Biochemist: This site on an ANTAR domain-containing protein from Mycobacteriales mixes oily side chains with charged and polar ones, across helices and a loop. How does an antibody Fv cover the first kind without leaving the others short of water or partners?

The target sequence is: MTRRDEQFRSALASRDIIGQAKGMIMERFDVDALHALQMLPAQSQNRNTPVAALAAELVETRRTPRKP

The starting Fv is: VH: EVQLVESGGGLVQPGGSLRLSCAASGFTYSSLGAHWVRQAPGKGLEWVAYINDDGDRTDYADSVKGRFTISADTSKNTAYLQMNSLRAEDTAVYYCSRKDDSSLFPGLLHYWGQGTLVTVSS VL: DIQMTQSPSSLSASVGDRVTITCRASQAIFFGLAWYQQKPGKAPKLLIYAASTLQSGVPSRFSGSGSGTDFTLTISSLQPEDFATYYCQSLIKPPTFGQGTKVEIK

Predicted complex (target, then binder):
Amino acid sequence: MTRRDEQFRSALASRDIIGQAKGMIMERFDVDALHALQMLPAQSQNRNTPVAALAAELVETRRTPRKP
Amino acid sequence: EVQLVESGGGLVQPGGSLRLSCAASGFTYSSLGAHWVRQAPGKGLEWVAYINDDGDRTDYADSVKGRFTISADTSKNTAYLQMNSLRAEDTAVYYCSRKDDSSLFPGLLHYWGQGTLVTVSS
Amino acid sequence: DIQMTQSPSSLSASVGDRVTITCRASQAIFFGLAWYQQKPGKAPKLLIYAASTLQSGVPSRFSGSGSGTDFTLTISSLQPEDFATYYCQSLIKPPTFGQGTKVEIK
Repeated sequence: MTRRDEQFRSALASRDIIGQAKGMIMERFDVDALHALQMLPAQSQNRNTPVAALAAELVETRRTPRKP
Repeated sequence: EVQLVESGGGLVQPGGSLRLSCAASGFTYSSLGAHWVRQAPGKGLEWVAYINDDGDRTDYADSVKGRFTISADTSKNTAYLQMNSLRAEDTAVYYCSRKDDSSLFPGLLHYWGQGTLVTVSS
Repeated sequence: DIQMTQSPSSLSASVGDRVTITCRASQAIFFGLAWYQQKPGKAPKLLIYAASTLQSGVPSRFSGSGSGTDFTLTISSLQPEDFATYYCQSLIKPPTFGQGTKVEIK
């Protein structure tokens, strides 16, 4: 497996998780797609966290409602 | 200067109705988005109802569903809460609140009125 | 519905103390949390939104942290004007409040 193949698969996974996060934002915050497109990058910037990493956190946190 | 002024509170018997108003001024353009939040004497804040900026989506706390209706009139820059089948536990100060126009969060309560008292008592 | 649980319900502190208030959501709310301050007879005042973003005009001694379900409001050096009740609120629907934390003078 080449480095280009690994980068391609990583990029596809990142776009998928970002799409899931945007959908969650639309539903949970009651905003349309345009506003959801603005929220995730804005929070990424405010938190100094890459958009894909923030998106992954949002999707995983939905599945894990509470921790000690 | 953004200002929200509630009115319409008062004393009402159980089973009765009241209509609260929230007049808004100082916003740069008309929008319908608003929340109602109540606070029973000596108690905490309880979110009651929401209407979005377009006026086509509403949501209510379970405790008031079927009894309360939120609405808005863009021409008067005013939001309303119609309260029917009132109960003693609805006694509270009722605040209206709105987000700042630049906010991305419909649920963010940036501006608050001073509140209007609703007392439900025999 | 999302239940917001604050801890403690009340606390006593002295001017200059570091105060920490926690808020727990019954399900993930992401960065969708706001903090409000309320003094007796007054409407609430927004302090922090999106879990950690300080509202304009709010003193820098206030800070917020957390994500997912567990959130914290910190006052780094308590001032006399900070004795009040504090509420967390979900910014996702339904936008429910915690039960409040009263900060009293020791």

Structural biologist: Every structure and binding change here is a computed prediction, not a measurement. HC and LC mark the binder's heavy and light chains, and numbering is sequential along each chain.

Initially, HC L104, F105 and P106 in CDR-H3 lie against target F29, V31, Q38 and M39. LC F31, L91 and I92 also touch target F29, while LC F30 and F31 reach target L58. HC R57 and LC K93 form salt bridges with target D30.

Biochemist: Round one is L to F at HC position 104 with F to M at LC position 31. Does that help or harm binding?

Structural biologist: It harms predicted binding, so the starting design stays. HC L104 rests on target Q38 and M39, and LC F31, in CDR-L1, on target F29, Q43 and L58. The variant has no reliable placement, so I cannot say whether the added ring or the lost one matters.

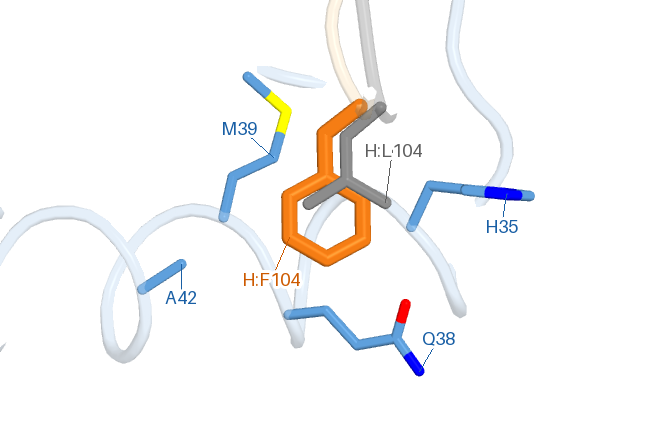
L to F at HC position 104 beside target H35, Q38, M39 and A42, with the old side chain gray, the new one orange and target residues blue. Each close-up shows one of several predicted models, with close polar atoms joined by dashes; the description keeps to bonds found in a majority of the models.

Biochemist: Predict how G to F at HC position 107 with I to F at LC position 92 affects complex formation.

Structural biologist: It is predicted to be favoured, and both mutations carry forward. The CDR-H3 glycine has no steady contact, whereas HC F107 lies against target D30. In CDR-L3, LC F92 covers target R28 and F29 as isoleucine does, though LC A28 and F30 lose contacts with that arginine. The rings may bury more surface, but neither can be credited alone.

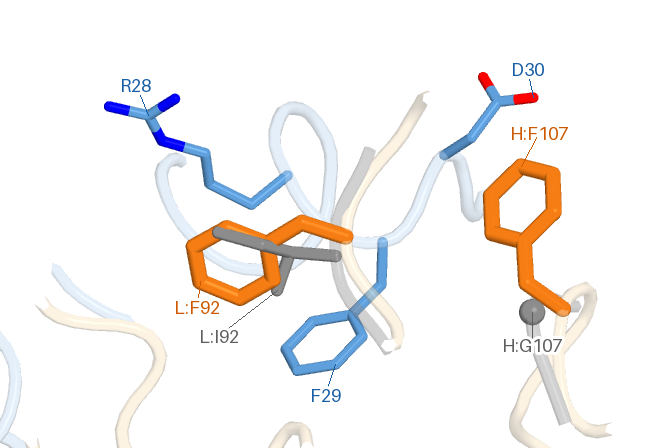
I to F at LC position 92 and G to F at HC position 107, with target R28, F29 and D30.

Biochemist: How does S to G at LC position 52 with L to W at LC position 91 rank against the best design so far?

Structural biologist: Far below it in predicted binding. LC S52, in CDR-L2, only grazes target R47, while LC L91, in CDR-L3, sits against target F29. Tryptophan may be too bulky or glycine may loosen its loop, but there is no trustworthy pose to decide.

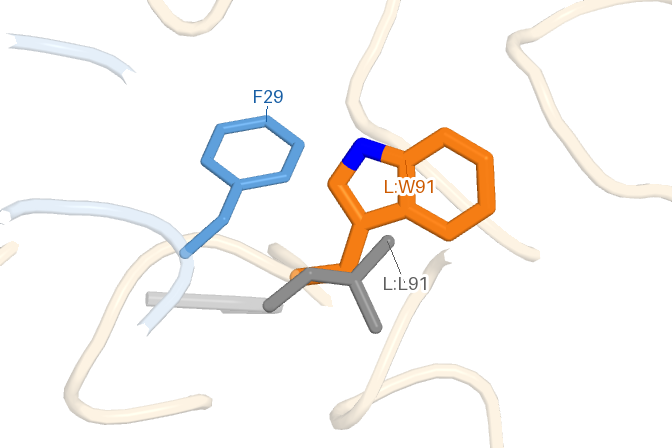
L to W at LC position 91, with target F29.

Biochemist: How does binding shift, if at all, with L to H at HC position 104 and F to Q at LC position 31?

Structural biologist: It is predicted to shift downward. Both mutations put polar groups where hydrophobic side chains cover target residues such as M39 and F29. That plausibly costs favourable burial, although the new contacts are unresolved.

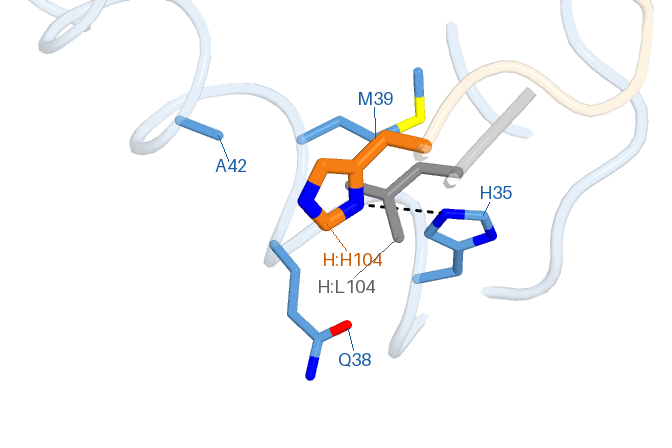
L to H at HC position 104, with target H35, Q38, M39 and A42.

Biochemist: Tell me plainly whether T to N at LC position 53 helps or harms.

Structural biologist: Neither, really, in the prediction, so threonine stays. It has no consistent contact from its place in CDR-L2, and asparagine merely brushes target Q43 and N46, probably too lightly to matter.

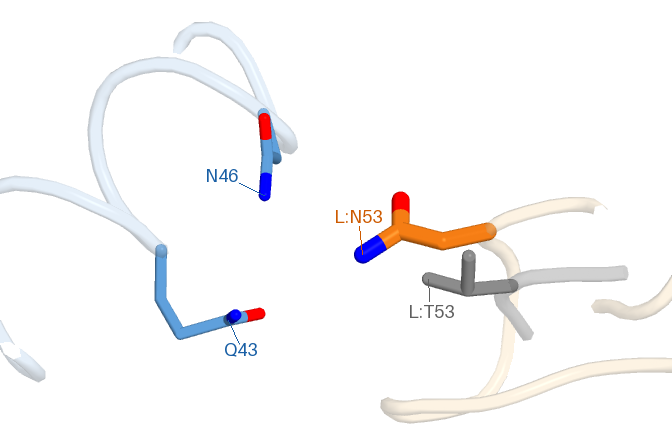
T to N at LC position 53, with target Q43 and N46.

Biochemist: What does L to V at LC position 91 do to complex formation?

Structural biologist: It is predicted to be strongly disfavoured. Leucine touches target F29, and the valine variant cannot be placed with confidence. Being shorter and branched nearer the backbone, valine may leave a gap or disturb CDR-L3. Together with the tryptophan round, this suggests that shape matters here beyond simple oiliness.

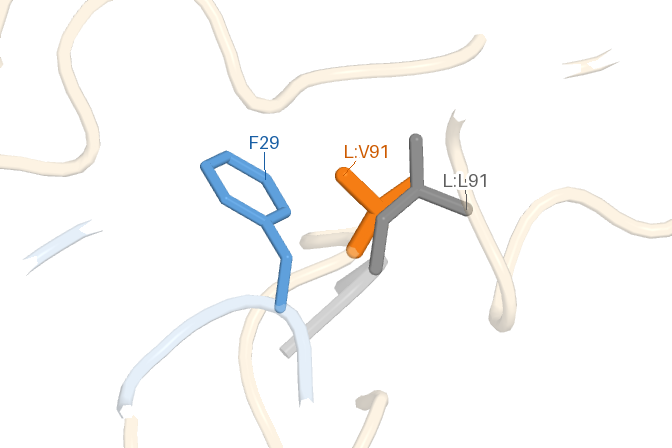
L to V at LC position 91, with target F29.

Biochemist: Where would you rank R to S at HC position 57 with F to L at LC position 31?

Structural biologist: Far below the best design so far, as modelled. Serine cannot keep the salt bridge from CDR-H2 to target D30, and leucine lacks the flat ring that meets target F29, Q43 and L58. No dependable pose emerges, and either loss could be responsible.

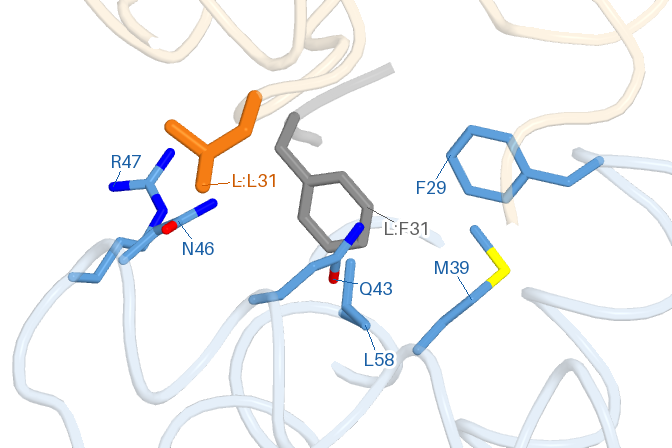
F to L at LC position 31, with target F29, Q43, R47 and L58.

Biochemist: Does binding shift with F to L at HC position 105 and P to G at HC position 106?

Structural biologist: Predicted binding shifts sharply downward. HC F105 covers target F29 and M39, and HC P106 touches target V31. The variant's arrangement is uncertain, but a smaller side chain next to a flexible glycine could cost CDR-H3 both surface and stiffness.

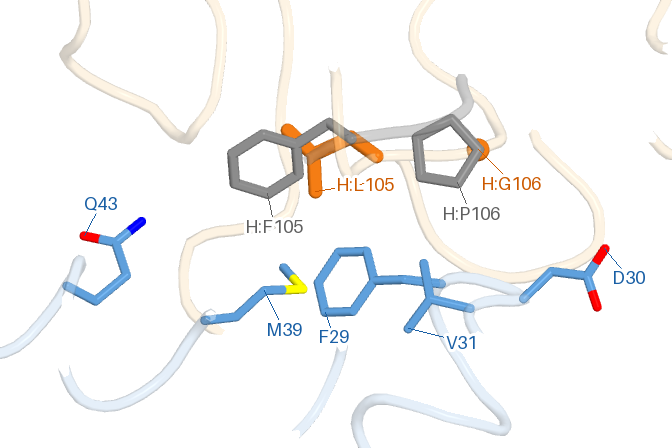
F to L at HC position 105 and P to G at HC position 106, with target F29, V31 and M39.

Biochemist: Does S to N at LC position 52 help or harm?

Structural biologist: It helps predicted binding and joins the best design so far. Serine hardly reaches target R47, whereas asparagine makes a hydrogen bond to target N46. Its longer side chain ends in an amide that can both donate and accept, which seems to suit this polar edge.

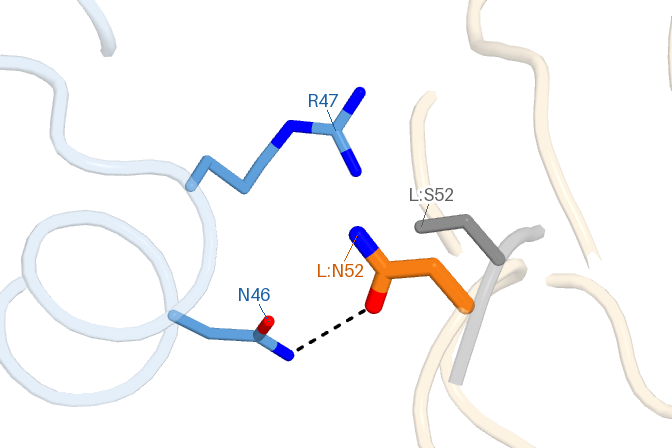
S to N at LC position 52, with target N46 and R47.

Biochemist: Predict the effect of R to L at HC position 57 on complex formation.

Structural biologist: It is predicted to be disfavoured. Arginine pairs its positive charge with target D30, while leucine only skims that residue and offers a carboxylate no partner. This mutation comes alone, so the lost salt bridge is the likely cause.

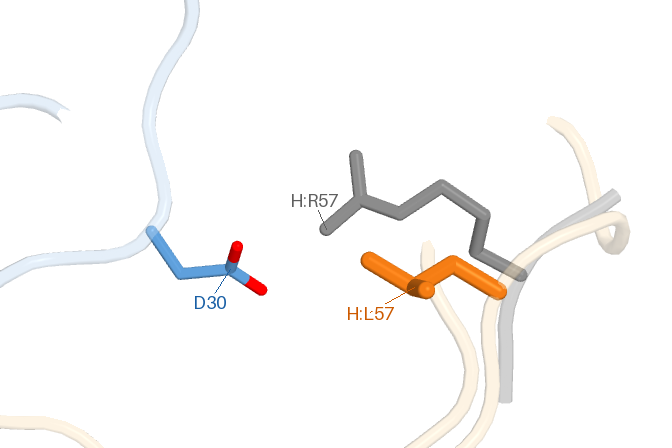
R to L at HC position 57, with target D30.

Biochemist: How should F to Y at both LC positions 30 and 31 be ranked?

Structural biologist: Far below the best design so far in computed binding. Both phenylalanines lean on target L58, and LC F31 also meets target F29 and Q43. A hydroxyl can crowd a snug site or be buried without a partner, but with no convincing pose, that remains a guess for either ring.

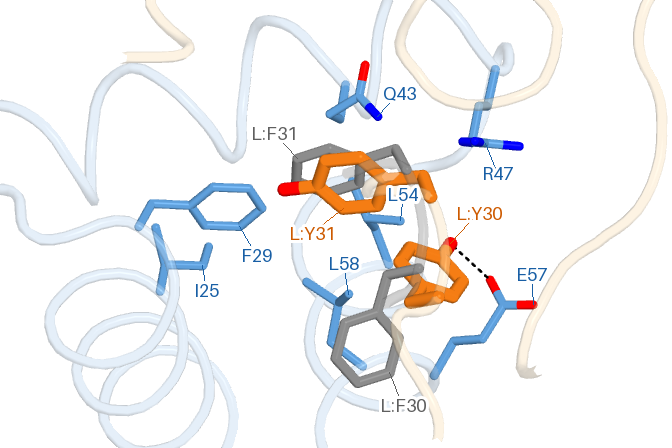
F to Y at LC positions 30 and 31, with target F29, Q43, L54 and L58.

Biochemist: Could you tell me how binding shifts with A to Q at LC position 51?

Structural biologist: It is not predicted to shift appreciably, so alanine stays. Glutamine turns a faint touch between CDR-L2 and target R47 into a hydrogen bond. That bond may only repay the cost of shedding water and fixing a flexible side chain.

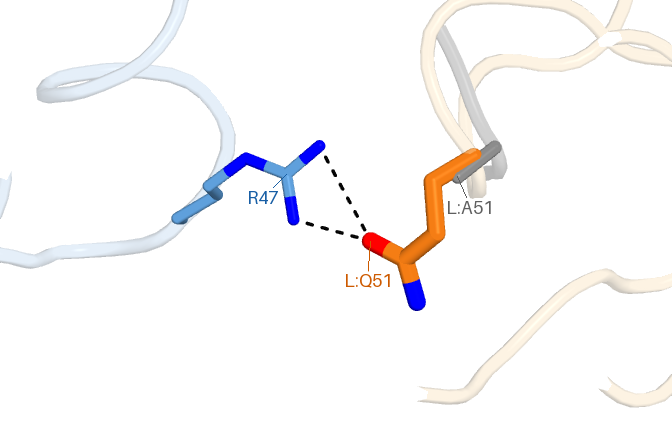
A to Q at LC position 51, with target R47.

Biochemist: Is G to A at LC position 32 a help or a harm?

Structural biologist: Neither, by prediction, and it is not kept. Glycine, in CDR-L1, scarcely meets target F29, while alanine packs against it, and CDR-H3 gains contacts with target F29, H35 and Q43. However, LC F31 and L91 come off target F29, and LC N52 loses its hydrogen bond. The gains and losses appear to cancel.

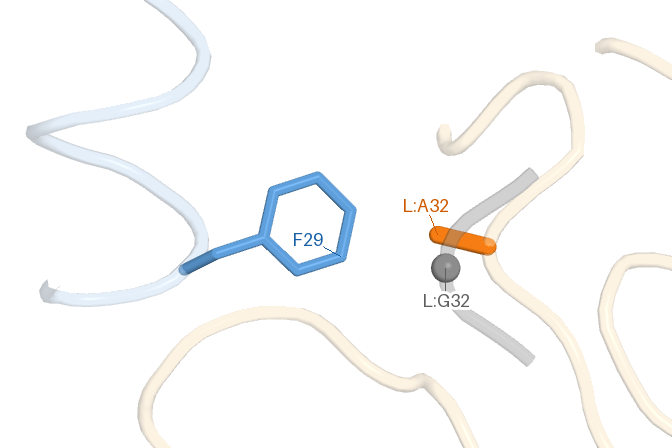
G to A at LC position 32, with target F29.

Biochemist: What do you expect for complex formation with F to E at LC position 31?

Structural biologist: It is predicted to be strongly disfavoured. The ring lies against target F29, Q43 and L58, and the glutamate variant finds no credible placement. A charge is probably costly in such a hydrophobic spot. This isolates LC position 31, and fits the poorer results whenever its phenylalanine is replaced.

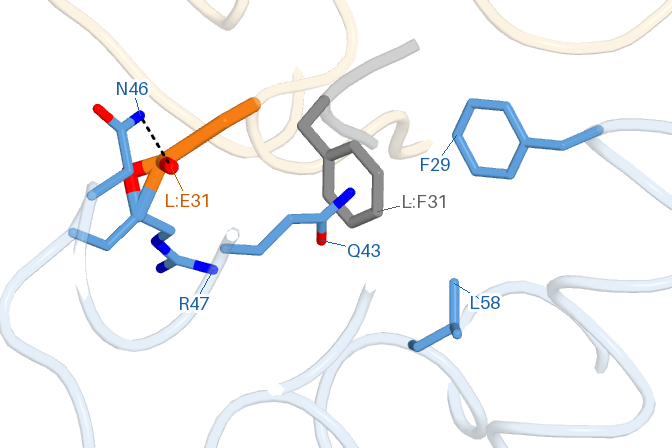
F to E at LC position 31, with target F29, Q43, R47 and L58.

Biochemist: Where does L to V at HC position 104 rank?

Structural biologist: About level with the best design so far in predicted binding, so leucine stays. Leucine by now touches target H35, Q38 and M39, and valine reaches the same residues. A smaller aliphatic group seems sufficient here, unlike at LC position 91.

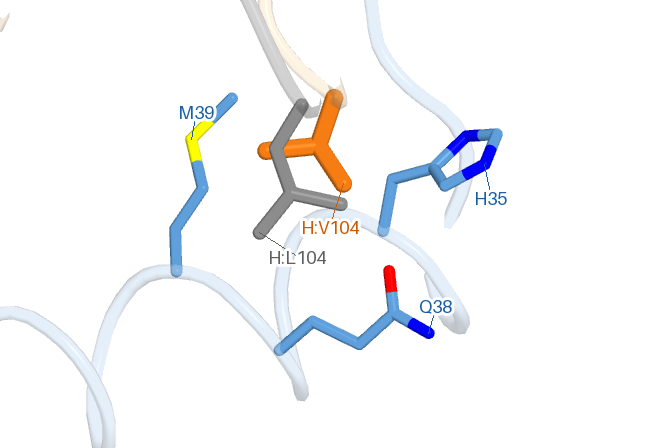
L to V at HC position 104, with target H35, Q38 and M39.

Biochemist: Which way, if any, does binding shift with L to E at HC position 104 and F to L at LC position 30?

Structural biologist: Downward, in the prediction. HC E104 keeps target M39 but loses H35 and Q38. LC L30 adds target E57 to L58, while LC F31 trades target L58 for R47. HC Y50 regains a hydrogen bond to target D30 and HC F107 reaches target F29, apparently without compensating. A charge beside methionine may be the trouble, but the mutations are not separated.

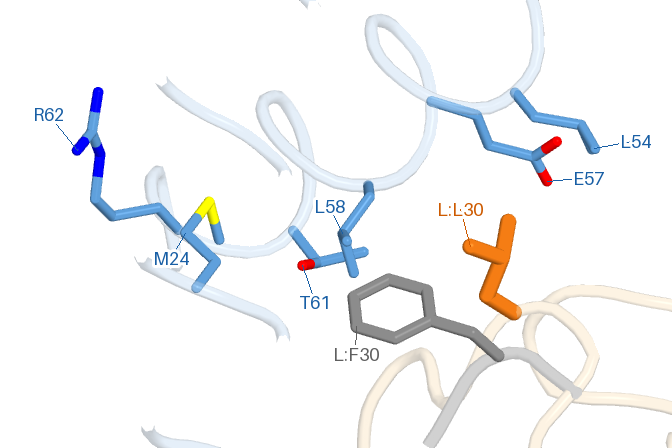
F to L at LC position 30, with target L54, E57 and L58.

Biochemist: Do F to H at LC position 30 and G to F at LC position 32 help or harm?

Structural biologist: They help predicted binding greatly, and both carry forward. LC H30 keeps the packing against target L58 and adds a hydrogen bond to its backbone. LC F32 spans target F29 and L58, where glycine offers almost nothing.

The pose also shifts. HC F105 and LC F31 leave target F29, and HC F107 leaves target D30. That aspartate gains a hydrogen bond from HC Y50 and packing from HC R57, while HC L104 gains a backbone hydrogen bond to target H35. The new ring may fill a hydrophobic gap, but the credit belongs to the pair.

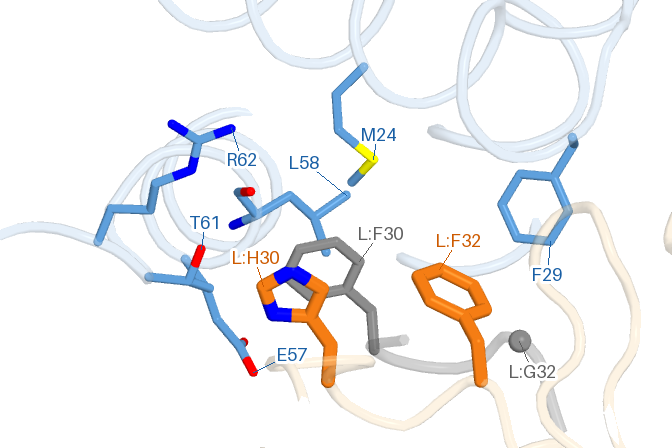
F to H at LC position 30 and G to F at LC position 32, with target M24, F29, E57 and L58.

Biochemist: Predict the outcome of P to I at HC position 106 for complex formation.

Structural biologist: It is predicted to be strongly disfavoured. Proline now rests on target F29, and the isoleucine variant has no well-defined pose. Since isoleucine is also hydrophobic, proline's compact shape or backbone restraint probably matters, which also fits the round with glycine here.

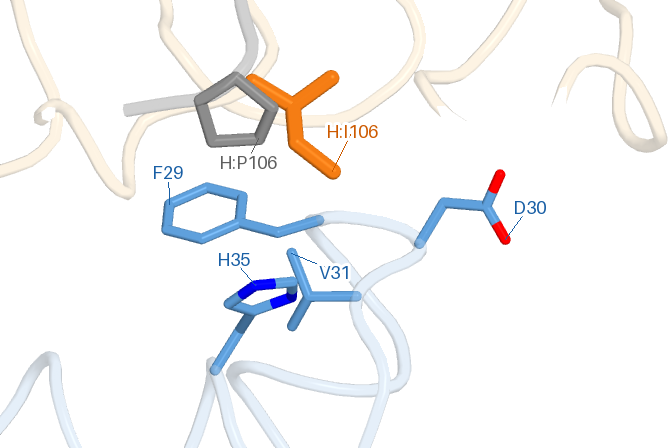
P to I at HC position 106, with target F29, D30, V31 and H35.

Biochemist: Which design is best overall?

Structural biologist: The one from round seventeen: VH: EVQLVESGGGLVQPGGSLRLSCAASGFTYSSLGAHWVRQAPGKGLEWVAYINDDGDRTDYADSVKGRFTISADTSKNTAYLQMNSLRAEDTAVYYCSRKDDSSLFPFLLHYWGQGTLVTVSS VL: DIQMTQSPSSLSASVGDRVTITCRASQAIHFFLAWYQQKPGKAPKLLIYAANTLQSGVPSRFSGSGSGTDFTLTISSLQPEDFATYYCQSLFKPPTFGQGTKVEIK

It carries HC F107 and LC H30, F32, N52 and F92. Its predicted binding is far better than the starting design's, with moderate confidence in the modelled interface.

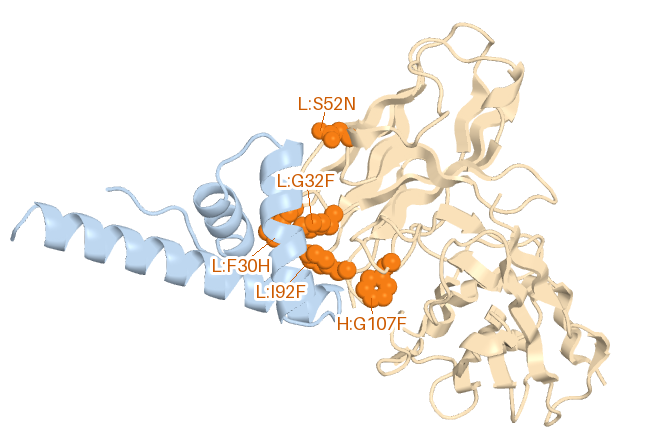
The whole final complex, with the target pale blue, the binder pale orange and side chains that differ from the start as orange spheres.

Biochemist: So what does this target want from a binder?

Structural biologist: The predictions favour rings around target F29, supplied by LC F32 and F92 and HC P106 and F107. At target L58 they favour LC F32 with the hydrogen-bonding LC H30, though the new rings all arrive in pairs. Target D30 suits positive and polar partners, namely HC R57, LC K93 and HC Y50. Near target M39, they favour leucine or valine at HC position 104, alongside HC F105.

They also favour keeping LC F31, which ends up against target Q43, R47 and L54. LC N52 and L91 are preferred too, although the final contacts do not explain why. Extra polar contacts from LC positions 51 and 53 bring no predicted gain. The changes to avoid are removing the charge of HC R57, replacing HC P106, resizing LC L91 and substituting LC F31, most clearly with an acid.